Mutating a minibinder against a Nocardioides protein

The target is the TLP18.3, Psb32 and MOLO-1 founding protein of phosphatase, from Nocardioides.

Target sequence: MGSERARSADLDVTPEAAFQAALGVAQHEKKYEIRAVHNEGQALIIRQKTKALSWPKVIMLRVHQNGSGSSVNVFVQNIPGGPTALLDGVFNGKIAEKYLTGIQGTLDGTVTAPATAVTSHYVRDDGSESPWDDPDELPEF

Starting binder: GLHEDRLPTEAEIDELIERLVENLARISERWPVYPELTPERAAEARREAREALLDAVAKGRLAEEVGYYDFEPPSDDPEEARRAHREYERGQ

Folding the sequences together gives this model.
């Protein structure tokens, strides 16, 4: 079994509201670096900064329509090309769950993390922004 | 590894944490491009691991989350490995 983990939650809000909450979480936590935003596809790619003691993580989040509400899927893996340590599966699962808890806290008002609108884009390694055209295709950072 | 339908003992959790620390040291030793496991870094890893393990136990997910593996080495593609290291440094 690899170290990648996914978690999901069904929410009683529209996909648009869920996505805005997800964006707000990323914008209000110093550990989250937003690498890609696709507004129409309701997709985020986030690099989680680590303390010196664990490897960096990539969080890939999508929101989907689910009846009158929404479903949020959070996938967490280690940065590609880096090592995987023992227990990274445990860490990655907790990271995914914590992100979902942050979204729920934003939606129920226990956390203040209002989203600031951004255009769909991704950020290259050199810091420049480019269009992110297909949310199902990983950007070439 | 840890499995199924019993709770781990405190000693089993401590053993997993120590194996993690050894694993991190081996990564740093084998791949010098990655940060050295200083005493400060090791202490932080122990804290994070204990928190995560206890959380997984509380949620009944420990055996599923831990699995059966020691570690996975960095990519042997040098460009991919160097990019991953740059990403690590950006996060520090």
């Amino acid at each position: 079994m690899g170290s990648e983990r996914a978690r999901s939650a069904d929410l009683d809000v529209t996909p648009e509201a869920a996505f805005q909450a997800a964006l707000g979480v990323a914008q209000h936590e110093k550990k989250y670096e937003i690498r890609a935003v696709h507004n129409e596809g309701q997709a985020l790619i986030i690099r989680q900064k680590t303390k010196a003691l664990s490897w960096p993580k990539v969080i890939m989040l999508r929101v989907h329509q689910n009846g009158s509400g929404s479903s949020v899927n959070v996938f967490v893996q280690n940065i590609p090309g880096g090592p995987t340590a023992l227990l990274d599966g445990v860490f990655n699962g907790k990271i995914a769950e914590k992100y979902l808890t942050g979204i729920q806290g934003t939606l129920d008002g226990t956390v203040t993390a209002p989203a600031t609108a951004v255009t769909s884009h991704y950020v290259r390694d050199d810091g420049s922004e480019s269009p992110w055209d297909d949310p199902d295709e990983l950007p070439e950072f | 590894g840890l499995h199924e339908d019993r709770l781990p003992t405190e000693a089993e959790i401590d053993e997993l944490i120590e194996r993690l620390v050894e694993n991190l040291a081996r990564i740093s030793e084998r791949w010098p491009v990655y940060p050295e496991l200083t005493p400060e870094r090791a202490a932080e890893a122990r804290r994070e691991a204990r928190e995560a393990l206890l959380d997984a136990v509380a949620k009944g997910r420990l055996a599923e989350e831990v699995g059966y593996y020691d570690f996975e080495p960095p990519s042997d593609d040098p460009e991919e490995a160097r990019r991953a290291h740059r990403e690590y440094e950006r996060g520090q």

Every structure and outcome here comes from a model's prediction, not from an experiment.

1. How would you describe the predicted impact of E65D on binding? Positive. In binder helix 3, Asp65 keeps the glutamate's salt bridges to target Arg5 and Arg7 and its packing against target Val90. Binder Tyr69 loses a hydrogen bond, so the contacts do not explain the gain. This mutant becomes the parent sequence.

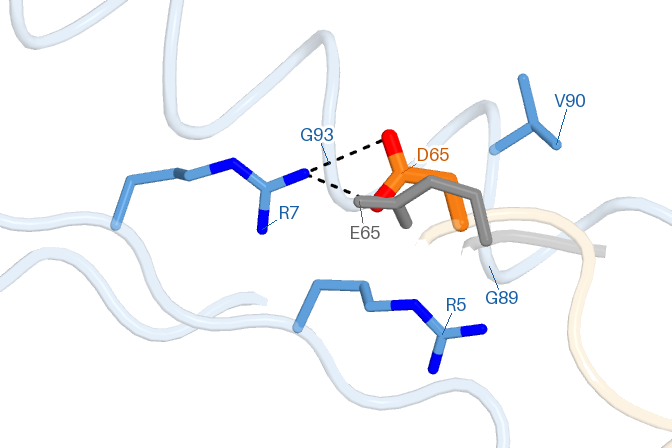
E65D, with the old side chain gray, the new one orange, and target Arg5, Arg7, Gly89, Val90 and Gly93 blue. Throughout, dashed lines are the polar contacts of just the one model drawn; some don't hold up in repeat predictions, and the text doesn't count them.

2. Which direction does predicted binding move with E48F+E64D+E72L? Sharply downward. In the parent, binder Glu48 lies against target Lys51, Glu64 pairs with target Arg7, and Glu72 shares a backbone hydrogen bond with target Thr84. The mutant cannot be placed reliably, and no single mutation can be blamed.

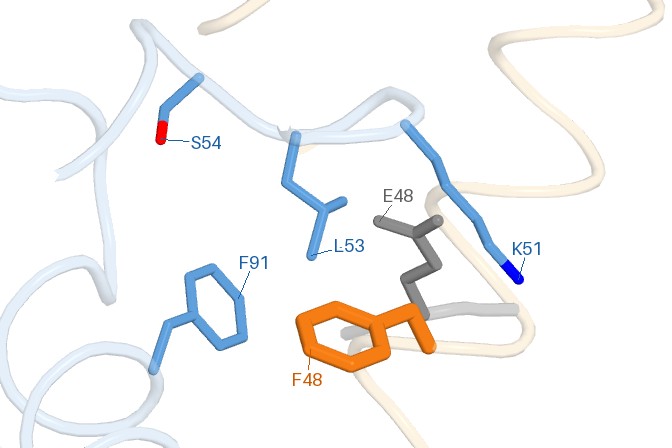
E48F beside target Lys51, Leu53, Ser54 and Phe91.

3. Is the Y34F+P73L+E80L mutant predicted to bind worse than the parent sequence? No, better. Binder loop residue 34 trades target Pro83 for Leu53 and Ser54 while keeping Trp55, a largely nonpolar patch that may suit phenylalanine. Binder Leu73 and Leu80 only graze the target, while Trp31 and Tyr69 gain packing. The credit cannot be divided, and all three mutations carry forward.

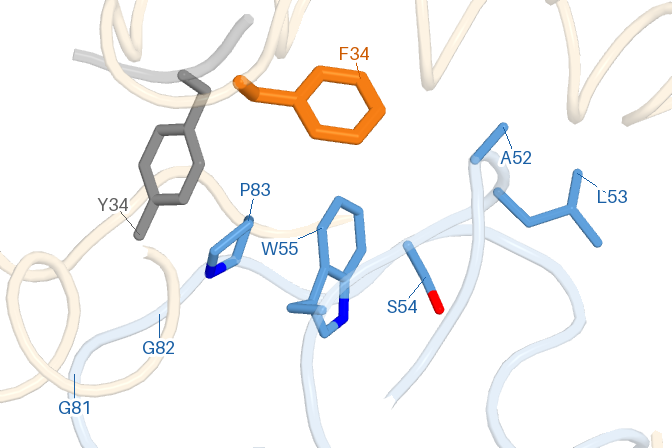
Y34F with target residues including Leu53, Ser54, Trp55 and Pro83.

4. Is K59G+E72Q+A84Q harmful or helpful to the modelled complex? Very harmful. Binder Gly59, in helix 2, gives up the salt bridge to target Glu97, and binder Gln72 loses the backbone hydrogen bond to target Thr84. These and other losses seem to outweigh a new bond from binder Gln84 to target Gly81.

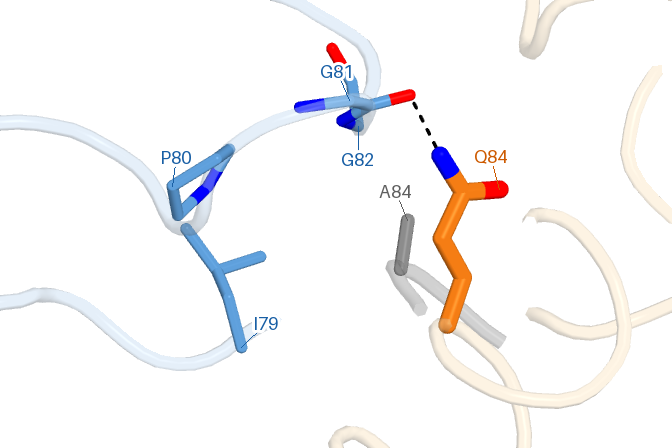
A84Q beside target Ile79, Pro80, Gly81 and Gly82.

5. How should E87I rank against the parent sequence in predicted binding? Far below it. Glu87, in binder helix 4, forms salt bridges with target Arg35 and Arg47. Isoleucine offers these arginines no opposite charge, which may be why no dependable complex emerges.

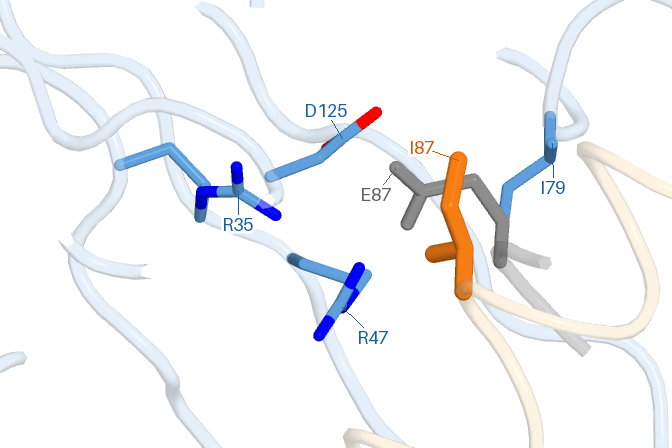
E87I with target Arg35, Arg47, Ile79 and Asp125.

6. What impact is R90Y expected to have on binding? A strongly negative one. In binder helix 4, tyrosine removes a positive charge near target Arg35 and Arg47 and hydrogen-bonds to target Glu33, so the local contacts do not explain the drop. Elsewhere, binder Tyr69 loses contacts with target Ser3, Thr84 and Ala85, which may matter more.

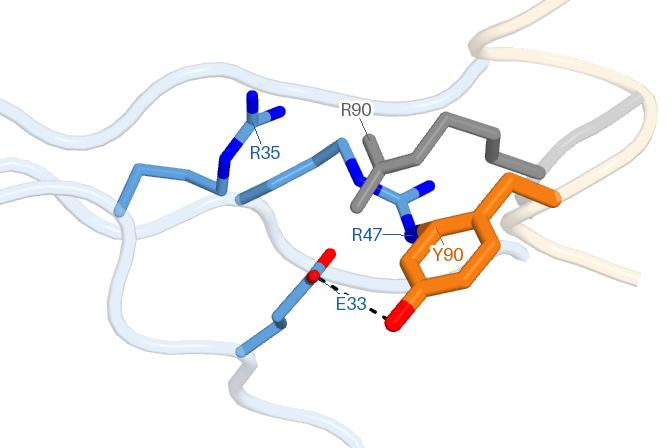
R90Y beside target Glu33, Arg35 and Arg47.

7. Which way does computed binding move with E64D+L73I+P74Y? Steeply downward. Binder residue 64 only brushes target Arg5 in either form, but binder loop residues 73 and 74 lose steady contact with the target. The missing fit of proline against target Pro83 is a plausible cause, though this mutant does not isolate it.

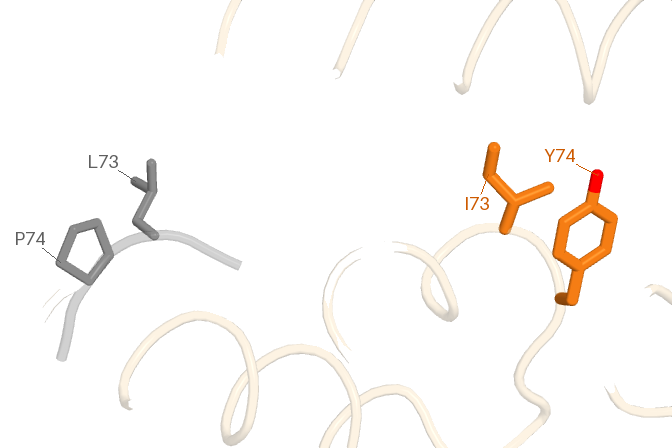
P74Y and L73I, with the parent binder laid onto the mutant's pose.

8. Is R61Q predicted to bind worse than the parent sequence? No, they are comparable. In binder helix 3, a hydrogen bond replaces the salt bridge to target Glu97, and the like charge near target Arg7 disappears, although binder Asp65 loses its bridge to that arginine. The effects may cancel, and the parent keeps Arg61.

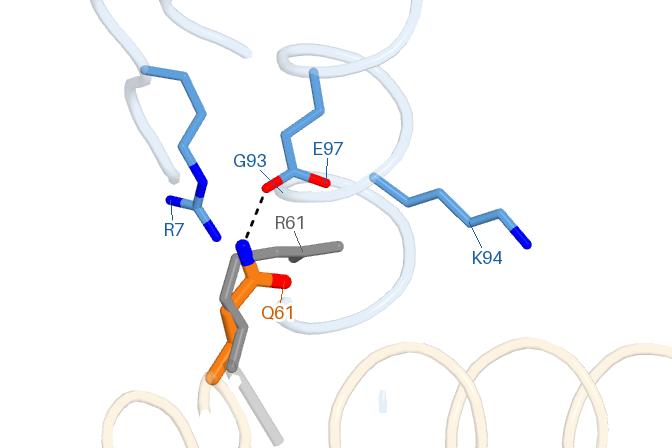
R61Q with target Arg7, Gly93, Lys94 and Glu97.

9. Does F34N harm or help the predicted complex? It harms it. Binder Phe34 rests against target Leu53, Ser54 and Trp55, whereas the small, polar asparagine scarcely reaches Trp55. Since tyrosine also packs here, the patch appears to favor an aromatic ring.

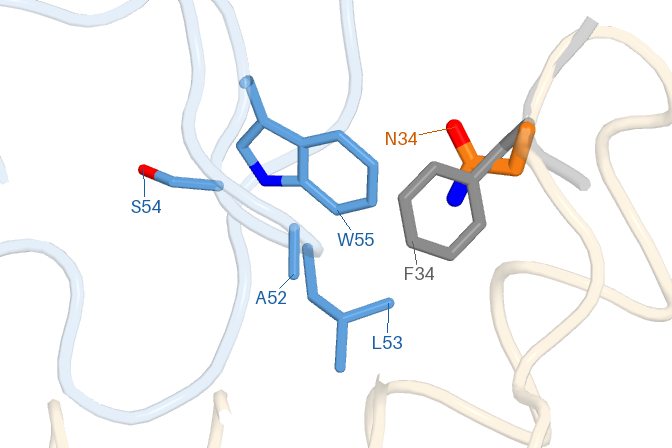
F34N beside target Ala52, Leu53, Ser54 and Trp55.

10. Where does P74A rank against the parent sequence in modelled binding? Far below. Binder Pro74 sits against target Pro83, which alanine hardly meets, and binder Tyr69 loses hydrogen bonds to the backbone of target Asp88 and Gly89. Proline probably supplies both a packing surface and stiffness for the loop.

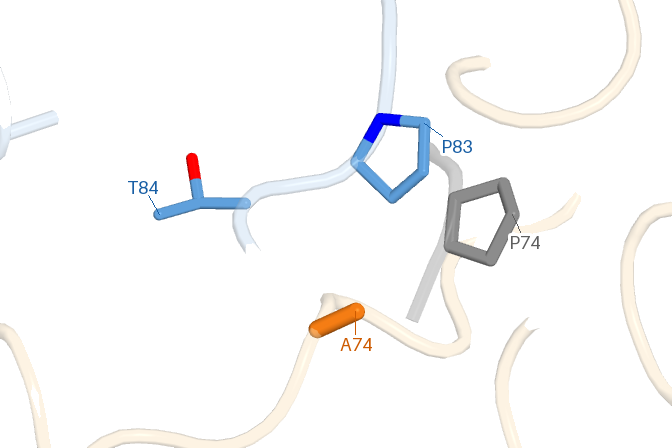
P74A near target Pro83 and Thr84, with the parent binder laid onto the mutant's pose.

11. How would you describe the predicted effect of E44A+D65E+R86K on binding? Strongly negative. Binder residue 44 stays marginal, Lys86 fails to keep arginine's salt bridge to target Asp125, and binder Glu65 retains its bridges but loses a backbone hydrogen bond with target Val90. Undoing the first mutation likely contributes, though its share is unknown.

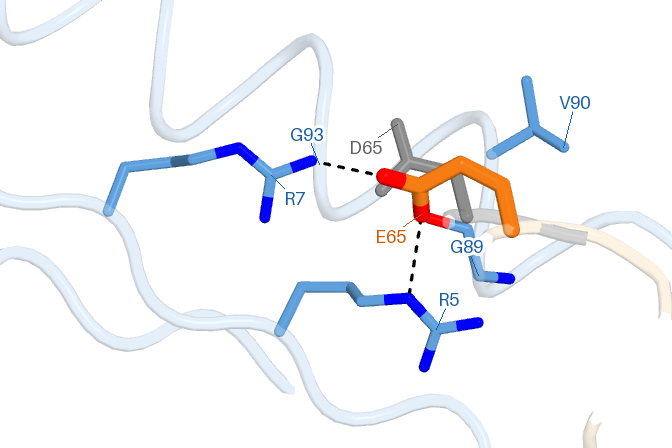
D65E with target Arg5, Arg7, Gly89, Val90 and Gly93.

12. In which direction does R61S+D65I+E87W take predicted binding? Far downward, with no trustworthy placement of the binder. The mutations remove side chains that pair with target Glu97, Arg5, Arg7, Arg35 and Arg47. Losing so much charge complementarity at once is a likely reason.

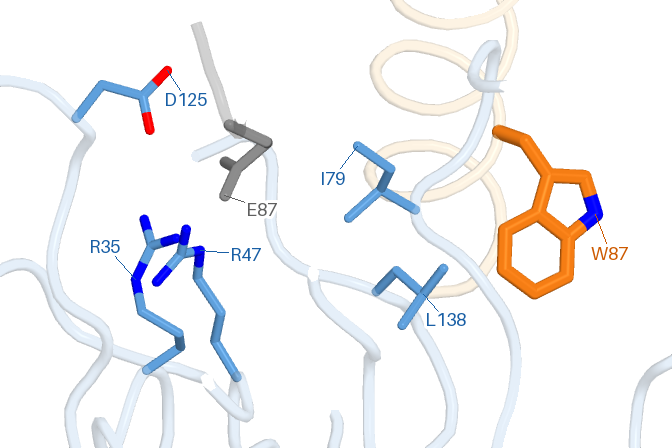
E87W near target Arg35, Arg47, Ile79 and Asp125, with the mutant laid onto the parent's pose.

13. Is I27F+A52Y+P74L expected to bind worse than the parent sequence? Yes, much worse, and its position on the target is uncertain. In the parent, Ile27 contacts target Trp55 and Pro83, Ala52 meets target Phe91, and Pro74 meets target Pro83. Larger side chains may crowd these sites, although P74A suggests that losing the proline could suffice.

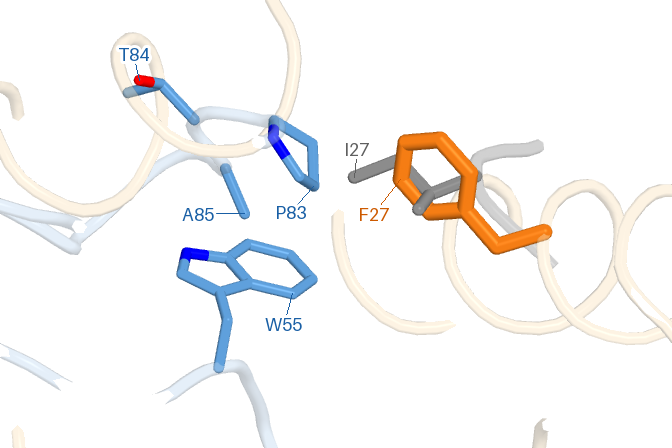
I27F near target Trp55, Pro83, Thr84 and Ala85, with the mutant laid onto the parent's pose.

14. Is A49W harmful or helpful to the computed complex? Very harmful. Ala49, in binder helix 2, lightly touches target Leu87 and Phe91. Tryptophan may be too large for that space, but the model gives no reliable arrangement in which to check.

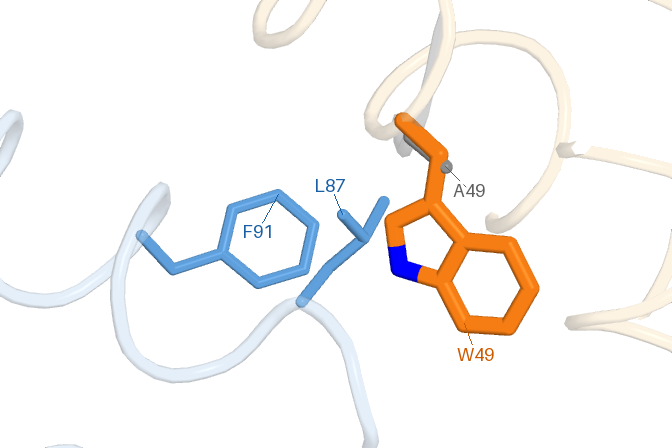
A49W beside target Leu87 and Phe91.

15. How should R61Y rank against the parent sequence in predicted binding? Far below it. Binder Tyr61 lies against target Arg7 and Glu97 and exchanges the Glu97 salt bridge for a hydrogen bond. Glutamine makes that exchange harmlessly, so the ring's bulk is the likelier problem, perhaps explaining the contacts lost by binder Arg41, Asp65 and Tyr69.

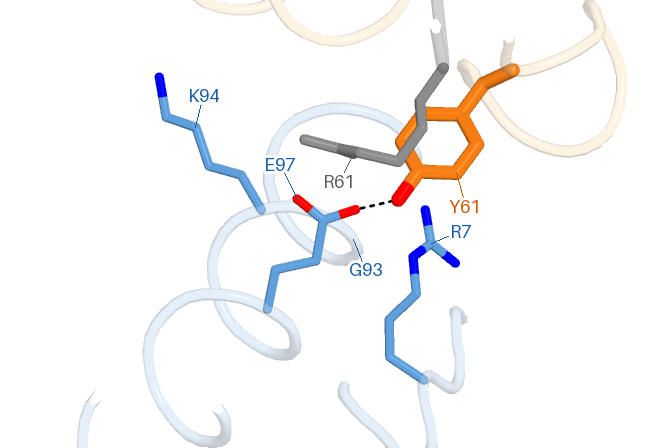
R61Y with target Arg7, Gly93, Lys94 and Glu97.

16. What is the predicted impact of R61A+Y69F+Y88F on binding? Heavily negative, leaving no convincing complex. Binder Ala61 cannot pair with target Glu97, and binder Phe69 lacks the hydroxyl that probably supports tyrosine's bonding to the target backbone around Ala85, Asp88 and Gly89. Binder Tyr88, which rests on target Trp55, changes too, so the causes cannot be separated.

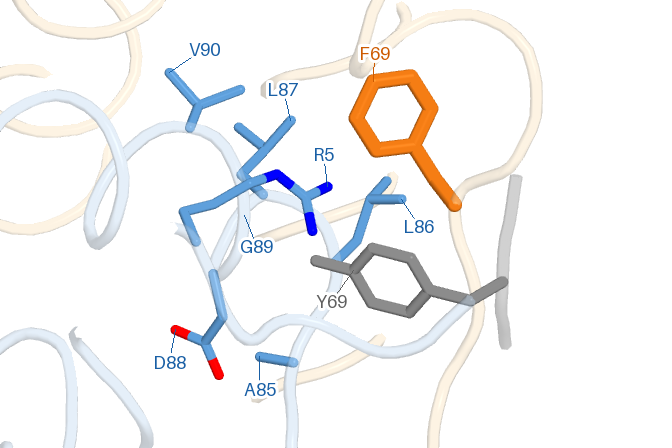
Y69F near target Arg5 and Ala85 through Val90, with the mutant laid onto the parent's pose.

17. Which direction does predicted binding move with L20Y? Sharply upward. In binder helix 1, Tyr20 keeps leucine's contacts with target Leu87 and Phe91 and also reaches target Ala85. Other contacts come and go, but the larger ring plausibly covers this hydrophobic patch more fully. This mutant becomes the parent sequence.

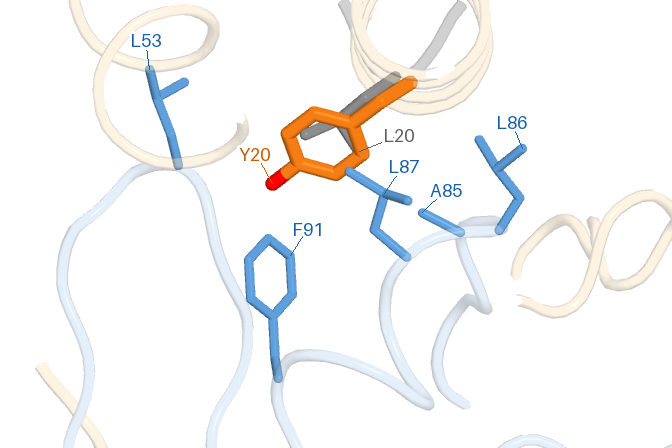
L20Y with target Leu53, Ala85, Leu86, Leu87 and Phe91.

18. Is G91Q modelled as binding worse than the parent sequence? No, they are about level. In binder helix 4, Gly91 shares a backbone hydrogen bond with target Thr50. Glutamine also bonds to that threonine and adds packing against target Lys49, Thr50 and Pro56. The added contacts bring no clear benefit, and glycine stays.

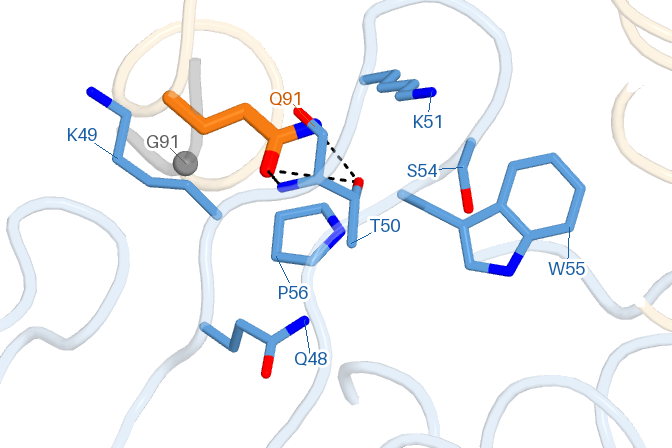
G91Q with target residues including Lys49, Thr50 and Pro56.

The best design overall is mutant 17, which carries L20Y+Y34F+E65D+P73L+E80L. It is predicted to bind far better than the starting binder, with a confidently modelled interface.

Final binder: GLHEDRLPTEAEIDELIERYVENLARISERWPVFPELTPERAAEARREAREALLDAVAKGRLAEDVGYYDFELPSDDPELARRAHREYERGQ

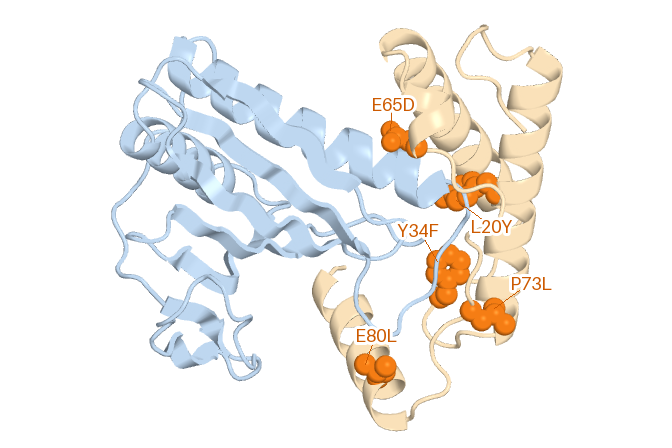
The whole final complex, with the target pale blue, the binder pale orange, and side chains that differ from the start as orange spheres.

The predictions favor a binder that covers this target's nonpolar patches with well-placed rings: tyrosine at 20 against target Ala85, Leu87 and Phe91, an aromatic residue at 34 against target Leu53 and Trp55, and proline at 74 against target Pro83. They also favor acidic side chains facing the target's arginines, with aspartate at 65 for Arg5 and Arg7 and glutamate at 87 near Arg35 and Arg47. Binder position 61 accepts arginine or glutamine opposite target Glu97, while position 90 does much better with arginine than with tyrosine. Binder Lys59, Tyr69, Glu72 and Arg86 seem worth keeping, although each is mutated only alongside others.

The predictions weigh against removing the ring at binder position 34, the proline at 74 or the charge at 87, and against adding bulky aromatics at 49 or 61. A bigger side chain appears most useful where it extends an existing hydrophobic contact, as at binder position 20.